The target is an ankyrin from Streptomycetaceae: MMSEWEGYWTAAHAAVENEDAELLARLLSQGADPNETCQGMTLLTHAIDAEGDGAVQSGHPLTVHTTAVLLAFGADPKLVDPAGRTPTEVARRHGHTMAEGLLQAHLAKAR

The starting design is a 76-residue minibinder: MIEETFEELEEEVKDDERGREIVKFYKDERYPLVKIKIKEMRDEVPEDDEKSQKELRLWIRNFKNRFVKNILKDLQ

Structure prediction before any mutation:
Amino acid sequence: MMSEWEGYWTAAHAAVENEDAELLARLLSQGADPNETCQGMTLLTHAIDAEGDGAVQSGHPLTVHTTAVLLAFGADPKLVDPAGRTPTEVARRHGHTMAEGLLQAHLAKAR
Amino acid sequence: MIEETFEELEEEVKDDERGREIVKFYKDERYPLVKIKIKEMRDEVPEDDEKSQKELRLWIRNFKNRFVKNILKDLQ
């Protein structure tokens, strides 16, 4: 079925938008670029935005699943998105402390 | 728009107590917060910045779509 979003999101960014961590992991294992940009965002800044906004909008607990998958597949925790934001900056804006912690852990292990 | 979505959802769940509670929660508790966030986003972009205004409209559409998606996920 054609999506109304055809051409707007890449496959990986669509998985991030839908918070579909399993599909995201599958796409990354098949060679999707964990540092891909789309619509002014890296996958990582998009993931943190979607997790933060989703929690506020639904009242459900904040999750970190897509952010964690991206970092596991080598997403650069320092990569500035085309809008000029870092992942840490986006996480702090949302009060997304799990994402801040994951980012910090990966920054500390960068060798 | 989203108000019309609530009217449709309310009709769809009218005989389902759990569904009515979920729709009421989103309408009464979450949607006011969503409206505030959208207003804040609009206020941050100068009206005469054409490029930023285009990006803002797309982002607001995505934000609203995410809100409706969350309601539908809870109703399933």
């Amino acid at each position: 079925m054609m999506s109304e979003w055809e051409g707007y999101w890449t496959a990986a960014h669509a998985a991030v938008e839908n918070e579909d961590a399993e599909l995201l992991a599958r796409l990354l294992s098949q060679g999707a670029d964990p540092n891909e940009t789309c619509q002014g965002m890296t996958l990582l800044t998009h993931a943190i935005d979607a997790e933060g906004d989703g929690a506020v909008q639904s009242g459900h607990p904040l999750t970190v699943h897509t952010t964690a998958v991206l970092l596991a597949f080598g997403a650069d925790p320092k990569l500035v998105d085309p809008a000029g934001r870092t992942p840490t900056e986006v996480a702090r804006r949302h009060g997304h402390t799990m994402a801040e912690g994951l980012l910090q852990a990966h920054l500390a292990k960068a060798r | 728009m989203i108000e019309e979505t609530f009217e449709e959802l309310e009709e769809e769940v009218k005989d389902d107590e759990r569904g009515r509670e979920i729709v009421k929660f989103y309408k009464d508790e979450r949607y006011p917060l969503v409206k505030i966030k959208i207003k804040e986003m609009r206020d941050e972009v100068p009206e005469d910045d054409e490029k930023s205004q285009k990006e803002l409209r797309l982002w607001i559409r995505n934000f609203k779509n995410r809100f409706v998606k969350n309601i539908l996920k809870d109703l399933q």

The target's site combines helical residues, including Glu17, Asp49, Asp53 and the stretch from Val56 to Ser58, with loops carrying Trp5, Tyr8, Trp9 and His60. The binder faces it with its second and third helices. All structures and outcomes here are computed predictions, untested by experiment.

The first trial changes binder phenylalanine 25 to methionine, leucine 58 to valine, asparagine 62 to aspartate and arginine 66 to asparagine. Phe25 and Leu58 graze target Ser58 and Tyr8 respectively, Asn62 contacts target Trp5 and Tyr8, and Arg66 forms salt bridges with target Glu17 and Asp53. Do these mutations loosen the binder's hold?

Yes, the predicted hold is far weaker, with no reliable pose. Losing a positive charge and adding a negative one near target acids may be responsible, though the mutations cannot be judged separately.

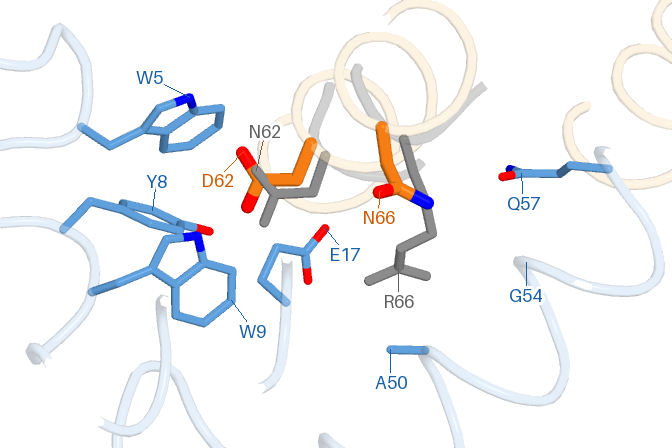
Arginine 66 to asparagine and asparagine 62 to aspartate, overlaid on the earlier pose near target Tyr8 and Glu17, with old side chains gray, new ones orange and target residues blue. These views use one predicted model apiece and draw its polar contacts as dashes; only those that persist from model to model count as bonds in the text.

The start remains the running best, and its Tyr26, on the second helix, rests against target Ser58. Suppose you are deciding whether to order the variant changing tyrosine 26 to serine. How does it bind compared with the running best?

Much worse, by prediction. The binder finds no clear placement, perhaps because serine cannot fill the ring's space.

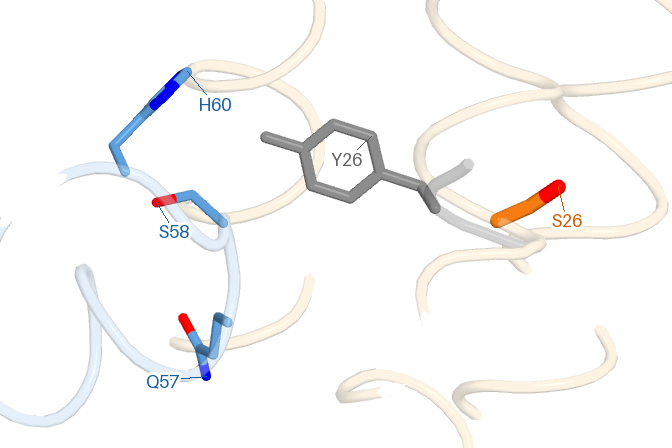
Tyrosine 26 to serine, overlaid on the earlier pose near target Ser58.

Binder Arg30 hydrogen-bonds to the backbone of target Val56 and lies along Gln57 and Ser58. True or false: changing arginine 30 to glutamate weakens binding.

True; predicted binding is far weaker, and the pose is uncertain. Glutamate cannot donate a hydrogen bond to a backbone carbonyl, which probably contributes.

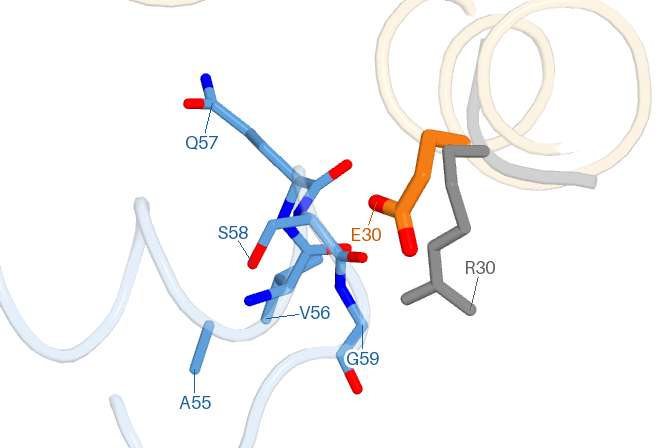
Arginine 30 to glutamate, overlaid on the earlier pose near target Val56.

On the binder's third helix, Leu58 skims target Tyr8, Arg61 leans on target Trp5, Phe63 meets target Asp53 and Gln57, and Asp74 hydrogen-bonds to target His60. Does changing leucine 58 to methionine, arginine 61 to lysine, phenylalanine 63 to leucine and aspartate 74 to leucine leave affinity intact?

No, predicted affinity drops. Without a dependable pose, no single mutation can be blamed.

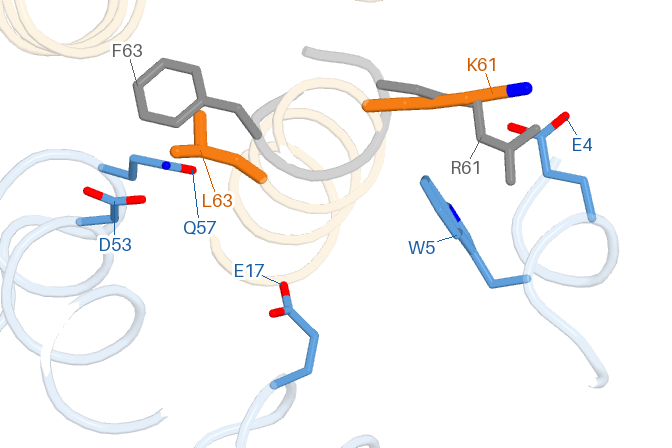
Phenylalanine 63 to leucine and arginine 61 to lysine, near target Trp5, Asp53 and Gln57.

Return to the binder's ring beside target Ser58. How does predicted affinity respond to changing tyrosine 26 to glycine?

It falls steeply, leaving the placement unresolved. As with serine, lost packing is a likely cause, and glycine may also destabilize the helix.

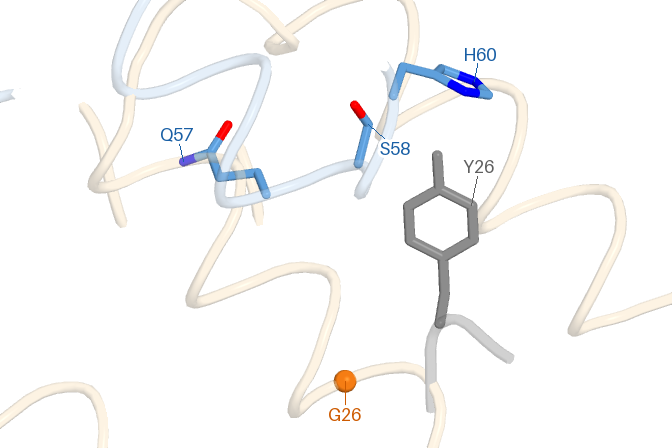
Tyrosine 26 to glycine, overlaid on the earlier pose near target Ser58.

Binder Phe63 sits against target Asp53 and Gln57, with its backbone hydrogen-bonded to the latter. Does changing phenylalanine 63 to tyrosine reduce the hold?

No, the modelled hold becomes far firmer, and this variant is now the running best. Tyr63 keeps the same contacts. Elsewhere, binder Trp59 and Lys69 gain packing against target Met41 and Asn18 respectively, while binder Val34 eases away from target Gln57. A hydroxyl may suit these polar surroundings, but the contacts do not clearly explain so large a gain.

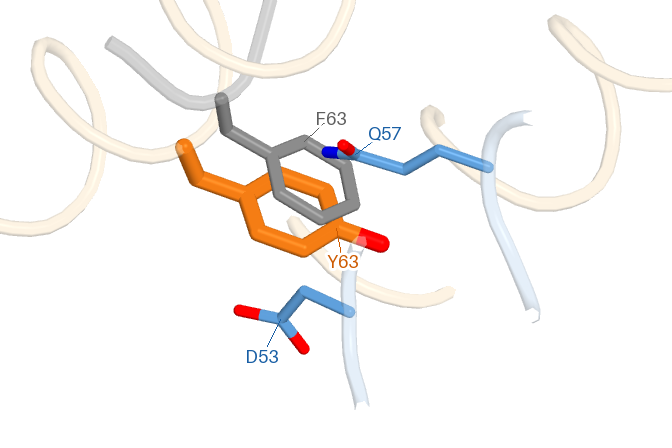
Phenylalanine 63 to tyrosine, beside target Asp53 and Gln57.

Binder Asn62 now hydrogen-bonds to target Tyr8 and touches Trp9. Is a variant changing asparagine 62 to isoleucine a better or worse prospect than the running best?

Worse; computed binding drops sharply, and no convincing pose emerges. Isoleucine's side chain cannot make the hydrogen bond, which may matter with these neighbors around it.

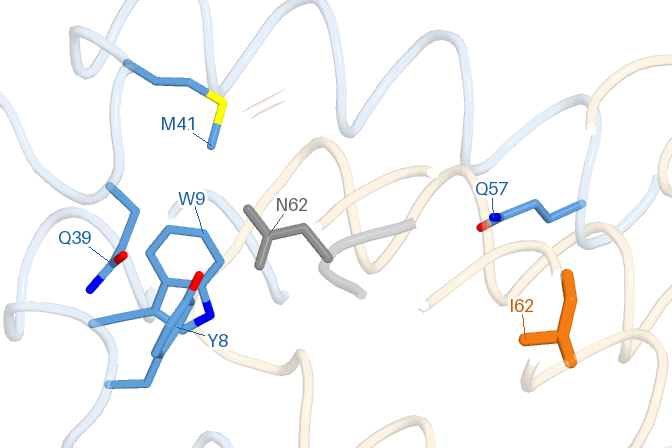
Asparagine 62 to isoleucine, overlaid on the earlier pose near target Tyr8 and Trp9.

Binder Phe25 only brushes target Ser58. True or false: changing phenylalanine 25 to lysine makes binding less tight.

False; it is predicted to be tighter, and Lys25 joins Tyr63 in the running best. The lysine hydrogen-bonds to the backbone of target Ser58, although binder Lys69 loses its packing against target Asn18. Trading a marginal contact for a directed polar one plausibly explains the gain.

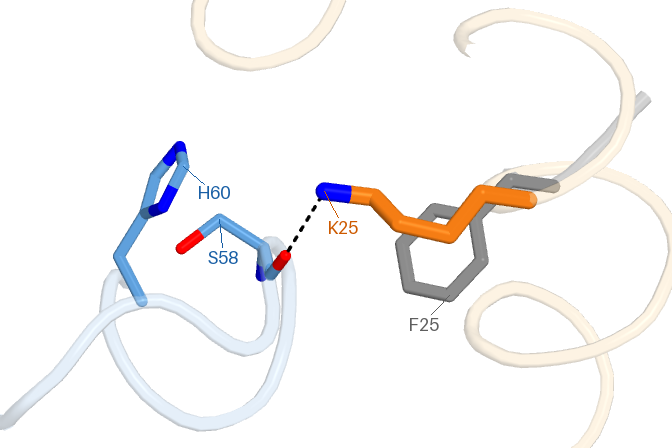
Phenylalanine 25 to lysine, near target Ser58 and His60.

Binder Arg30 still bonds to the backbone of target Val56 and runs along Gln57, Ser58 and Gly59. Does affinity survive changing arginine 30 to phenylalanine?

No, expected affinity drops greatly. The ring covers the same stretch but loses the hydrogen bond, suggesting that packing alone is insufficient here.

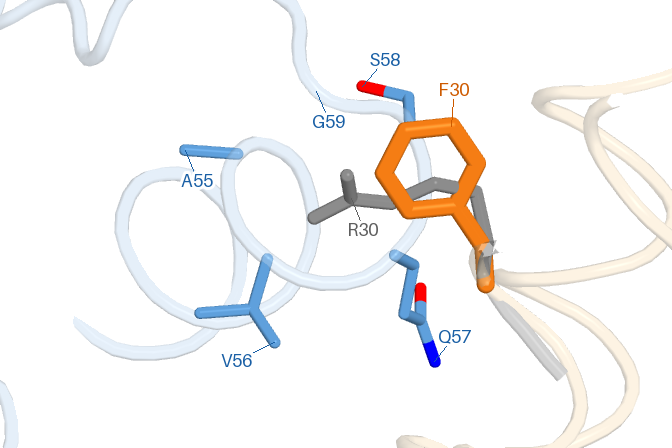
Arginine 30 to phenylalanine, beside target Ala55 through Gly59.

Near the binder's end, Asp74 rests against target His60 and hydrogen-bonds to it. What happens to predicted affinity on changing aspartate 74 to tyrosine?

It falls a long way. Tyr74 still touches the histidine but makes no hydrogen bond, and binder Lys69 gains a salt bridge with target Glu17. That bridge apparently cannot make up for losing the histidine's small polar partner.

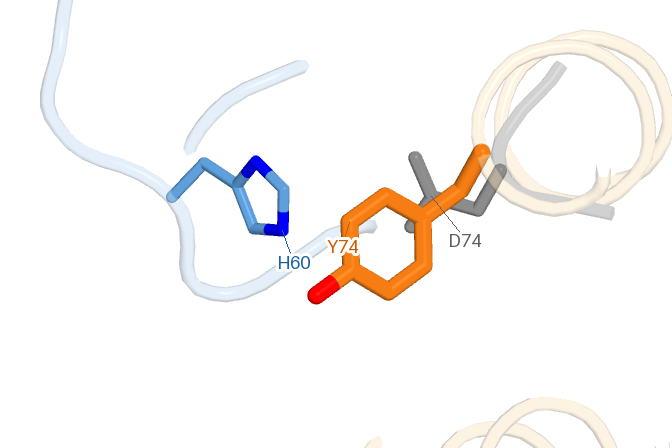
Aspartate 74 to tyrosine, beside target His60.

Another trial changes binder arginine 30 to tryptophan, valine 34 to isoleucine, leucine 58 to isoleucine and tyrosine 63 to arginine. Arg30 bonds to target Val56, Tyr63 meets target Asp53 and Gln57, Val34 scarcely reaches that glutamine, and Leu58 has no steady partner. Is the hold reduced?

Yes, severely in the prediction, with no trustworthy pose. Losing Arg30 could be enough, given its other replacements, but this trial does not isolate it.

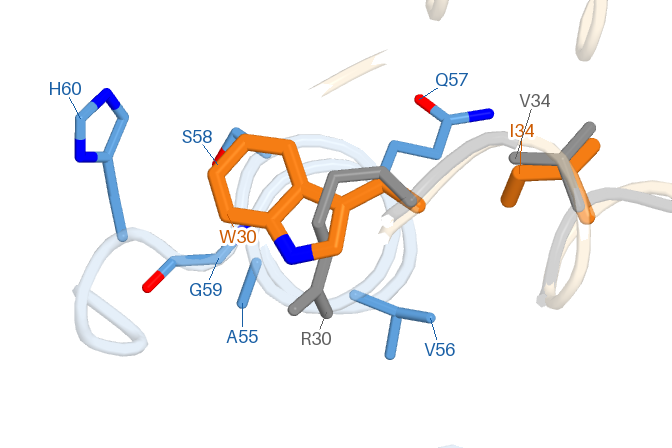
Arginine 30 to tryptophan and valine 34 to isoleucine, overlaid on the earlier pose near target Val56 and Gln57.

Suppose the binder's long reach to the backbone of target Val56 is shortened by changing arginine 30 to serine. How does this variant fare against the running best?

Worse; predicted binding drops. Ser30 hydrogen-bonds to the backbone of target Gln57 instead, the packing disappears, and binder Lys37 comes near the like-charged target Arg93. Keeping a backbone bond may be why serine costs less than glutamate or phenylalanine.

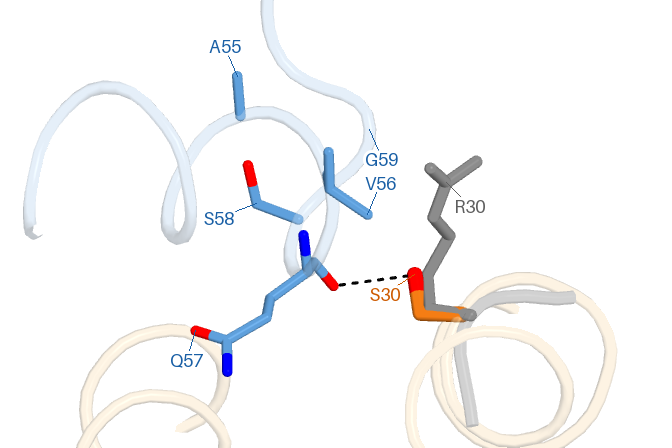
Arginine 30 to serine, beside target Val56, Gln57 and Ser58.

Now change binder isoleucine 36 to alanine, leucine 58 to lysine, tryptophan 59 to lysine and asparagine 62 to isoleucine. Ile36 and Leu58 lack steady target contacts, Trp59 lies against target Met41 and Arg85, and Asn62 hydrogen-bonds to target Tyr8. True or false: this variant binds less tightly than the running best.

False; it is modelled to bind more tightly, and all four mutations carry forward. Binder Lys58 hydrogen-bonds to target Gln39, and binder Ile62 nestles against target Trp5, Tyr8 and Trp9. Ala36 and Lys59 make no lasting contact with the target. Binder Arg61 gains a salt bridge with target Glu4, while binder Arg66 gains one with target Asp49 and shifts its packing from Gln57 toward Glu17.

Ile62 alone is predicted to be very harmful in the earlier design, so its effect seems to depend on its neighbors. They may let it settle among the aromatic rings, but no mutation earns the credit by itself.

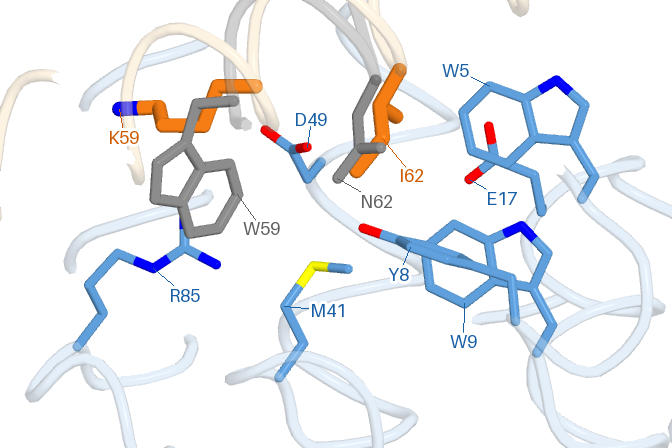
Asparagine 62 to isoleucine and tryptophan 59 to lysine, near target Trp5, Tyr8, Trp9 and Met41.

In this running best, Leu33 grazes target Val56, Asn65 touches target Trp5, Arg66 pairs with the target's acids, and Phe67 contacts target Gln57. Does changing leucine 33 to lysine, asparagine 65 to leucine, arginine 66 to glutamate and phenylalanine 67 to glutamate preserve affinity?

No, computed affinity plunges, and the pose is unresolved. Repulsion between the new glutamates and the acidic patch is plausible, though the other mutations may contribute.

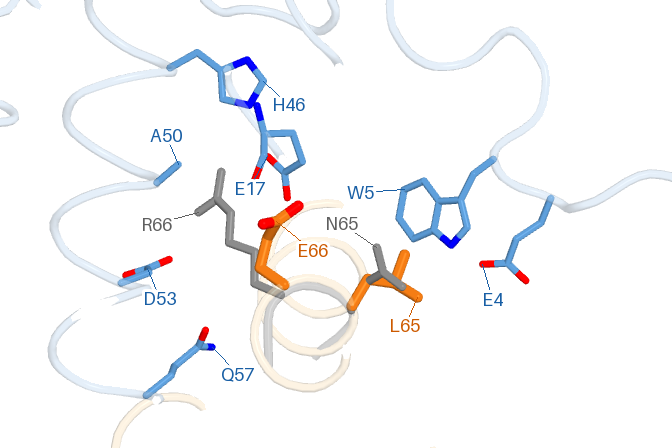
Arginine 66 to glutamate and asparagine 65 to leucine, overlaid on the earlier pose near target Trp5, Glu17 and Asp53.

Binder Arg66 forms salt bridges with target Glu17, Asp49 and Asp53. How does predicted affinity move when the only mutation is arginine 66 to tyrosine?

It falls heavily, with no secure placement. A neutral ring cannot replace those bridges, which points to a need for positive charge here.

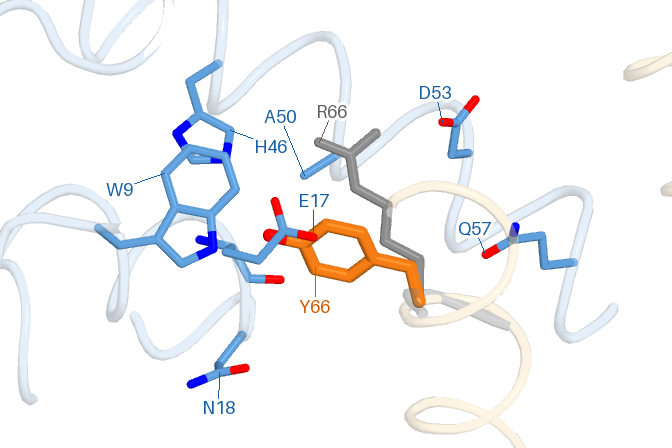
Arginine 66 to tyrosine, overlaid on the earlier pose near target Glu17 and Asp53.

Binder Phe67 presses against target Gln57 and hydrogen-bonds to it through its own backbone. Does changing phenylalanine 67 to glutamine weaken the hold?

Yes, the expected hold is much weaker, and the pose is in doubt. Glutamine has the same backbone, so the ring probably matters, either for contact or for supporting the binder's fold.

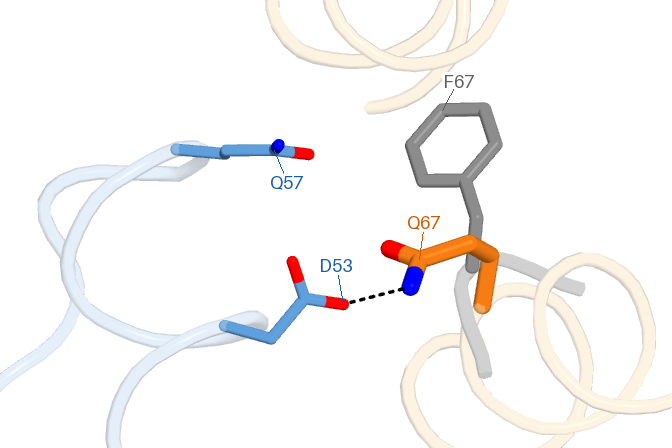
Phenylalanine 67 to glutamine, near target Asp53 and Gln57.

Consider changing binder tyrosine 26 to alanine, arginine 66 to glutamate, phenylalanine 67 to glycine and asparagine 70 to glutamate. Arg66 pairs with the target's acids, while the others surround target Gln57 and Ser58, with Asn70 hydrogen-bonded to the glutamine. Does this variant bind the target better or worse than the running best?

Far worse, by prediction, and without a credible pose. That agrees with the single mutations at binder positions 26, 66 and 67, but says little about Asn70.

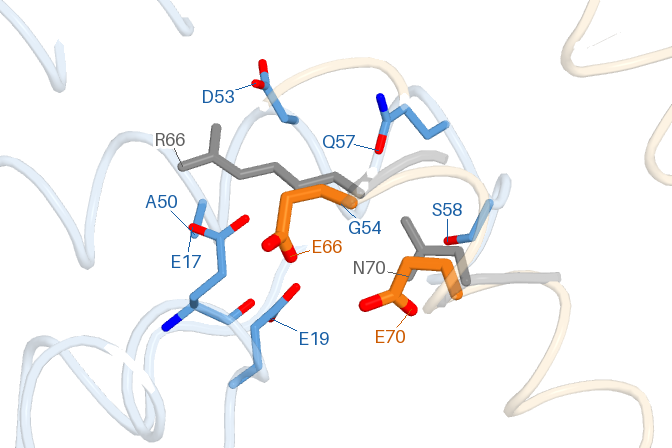
Arginine 66 to glutamate and asparagine 70 to glutamate, overlaid on the earlier pose near target Glu17, Asp53 and Gln57.

The best design overall carries Lys25, Ala36, Lys58, Lys59, Ile62 and Tyr63: MIEETFEELEEEVKDDERGREIVKKYKDERYPLVKAKIKEMRDEVPEDDEKSQKELRKKIRIYKNRFVKNILKDLQ

It is predicted to bind far better than the start, with a confidently modelled interface.

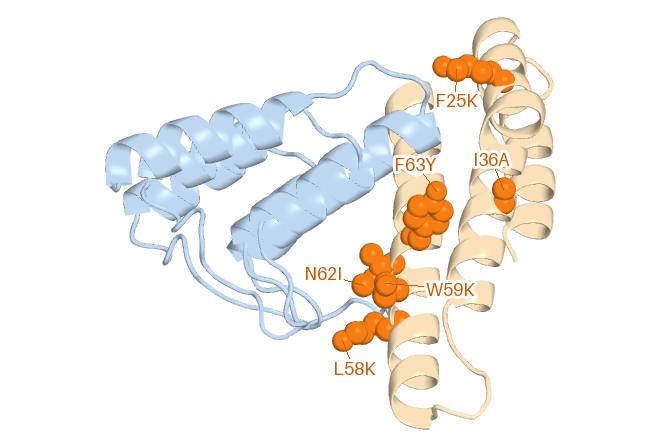
The whole final complex, with the target pale blue, the binder pale orange and side chains that differ from the start as orange spheres.

Against this target, the predictions favor a binder with arginine at position 66, facing target Glu17, Asp49 and Asp53. They favor long hydrogen-bond donors, Lys25 and Arg30, for the target's backbone at Ser58 and Val56. Around target Gln57 and Ser58, they favor aromatic rings at binder positions 26, 63 and 67, with tyrosine preferred at 63, while binder Asp74 suits target His60. At binder position 62, facing the target's aromatic loop, isoleucine is favored only alongside its accompanying mutations, and asparagine fares better in the earlier setting.

The predictions argue against removing the rings at binder positions 26 and 67, neutralizing or reversing the charge at 66, and trading the hydrogen bonds at 30 or 74 for bulk.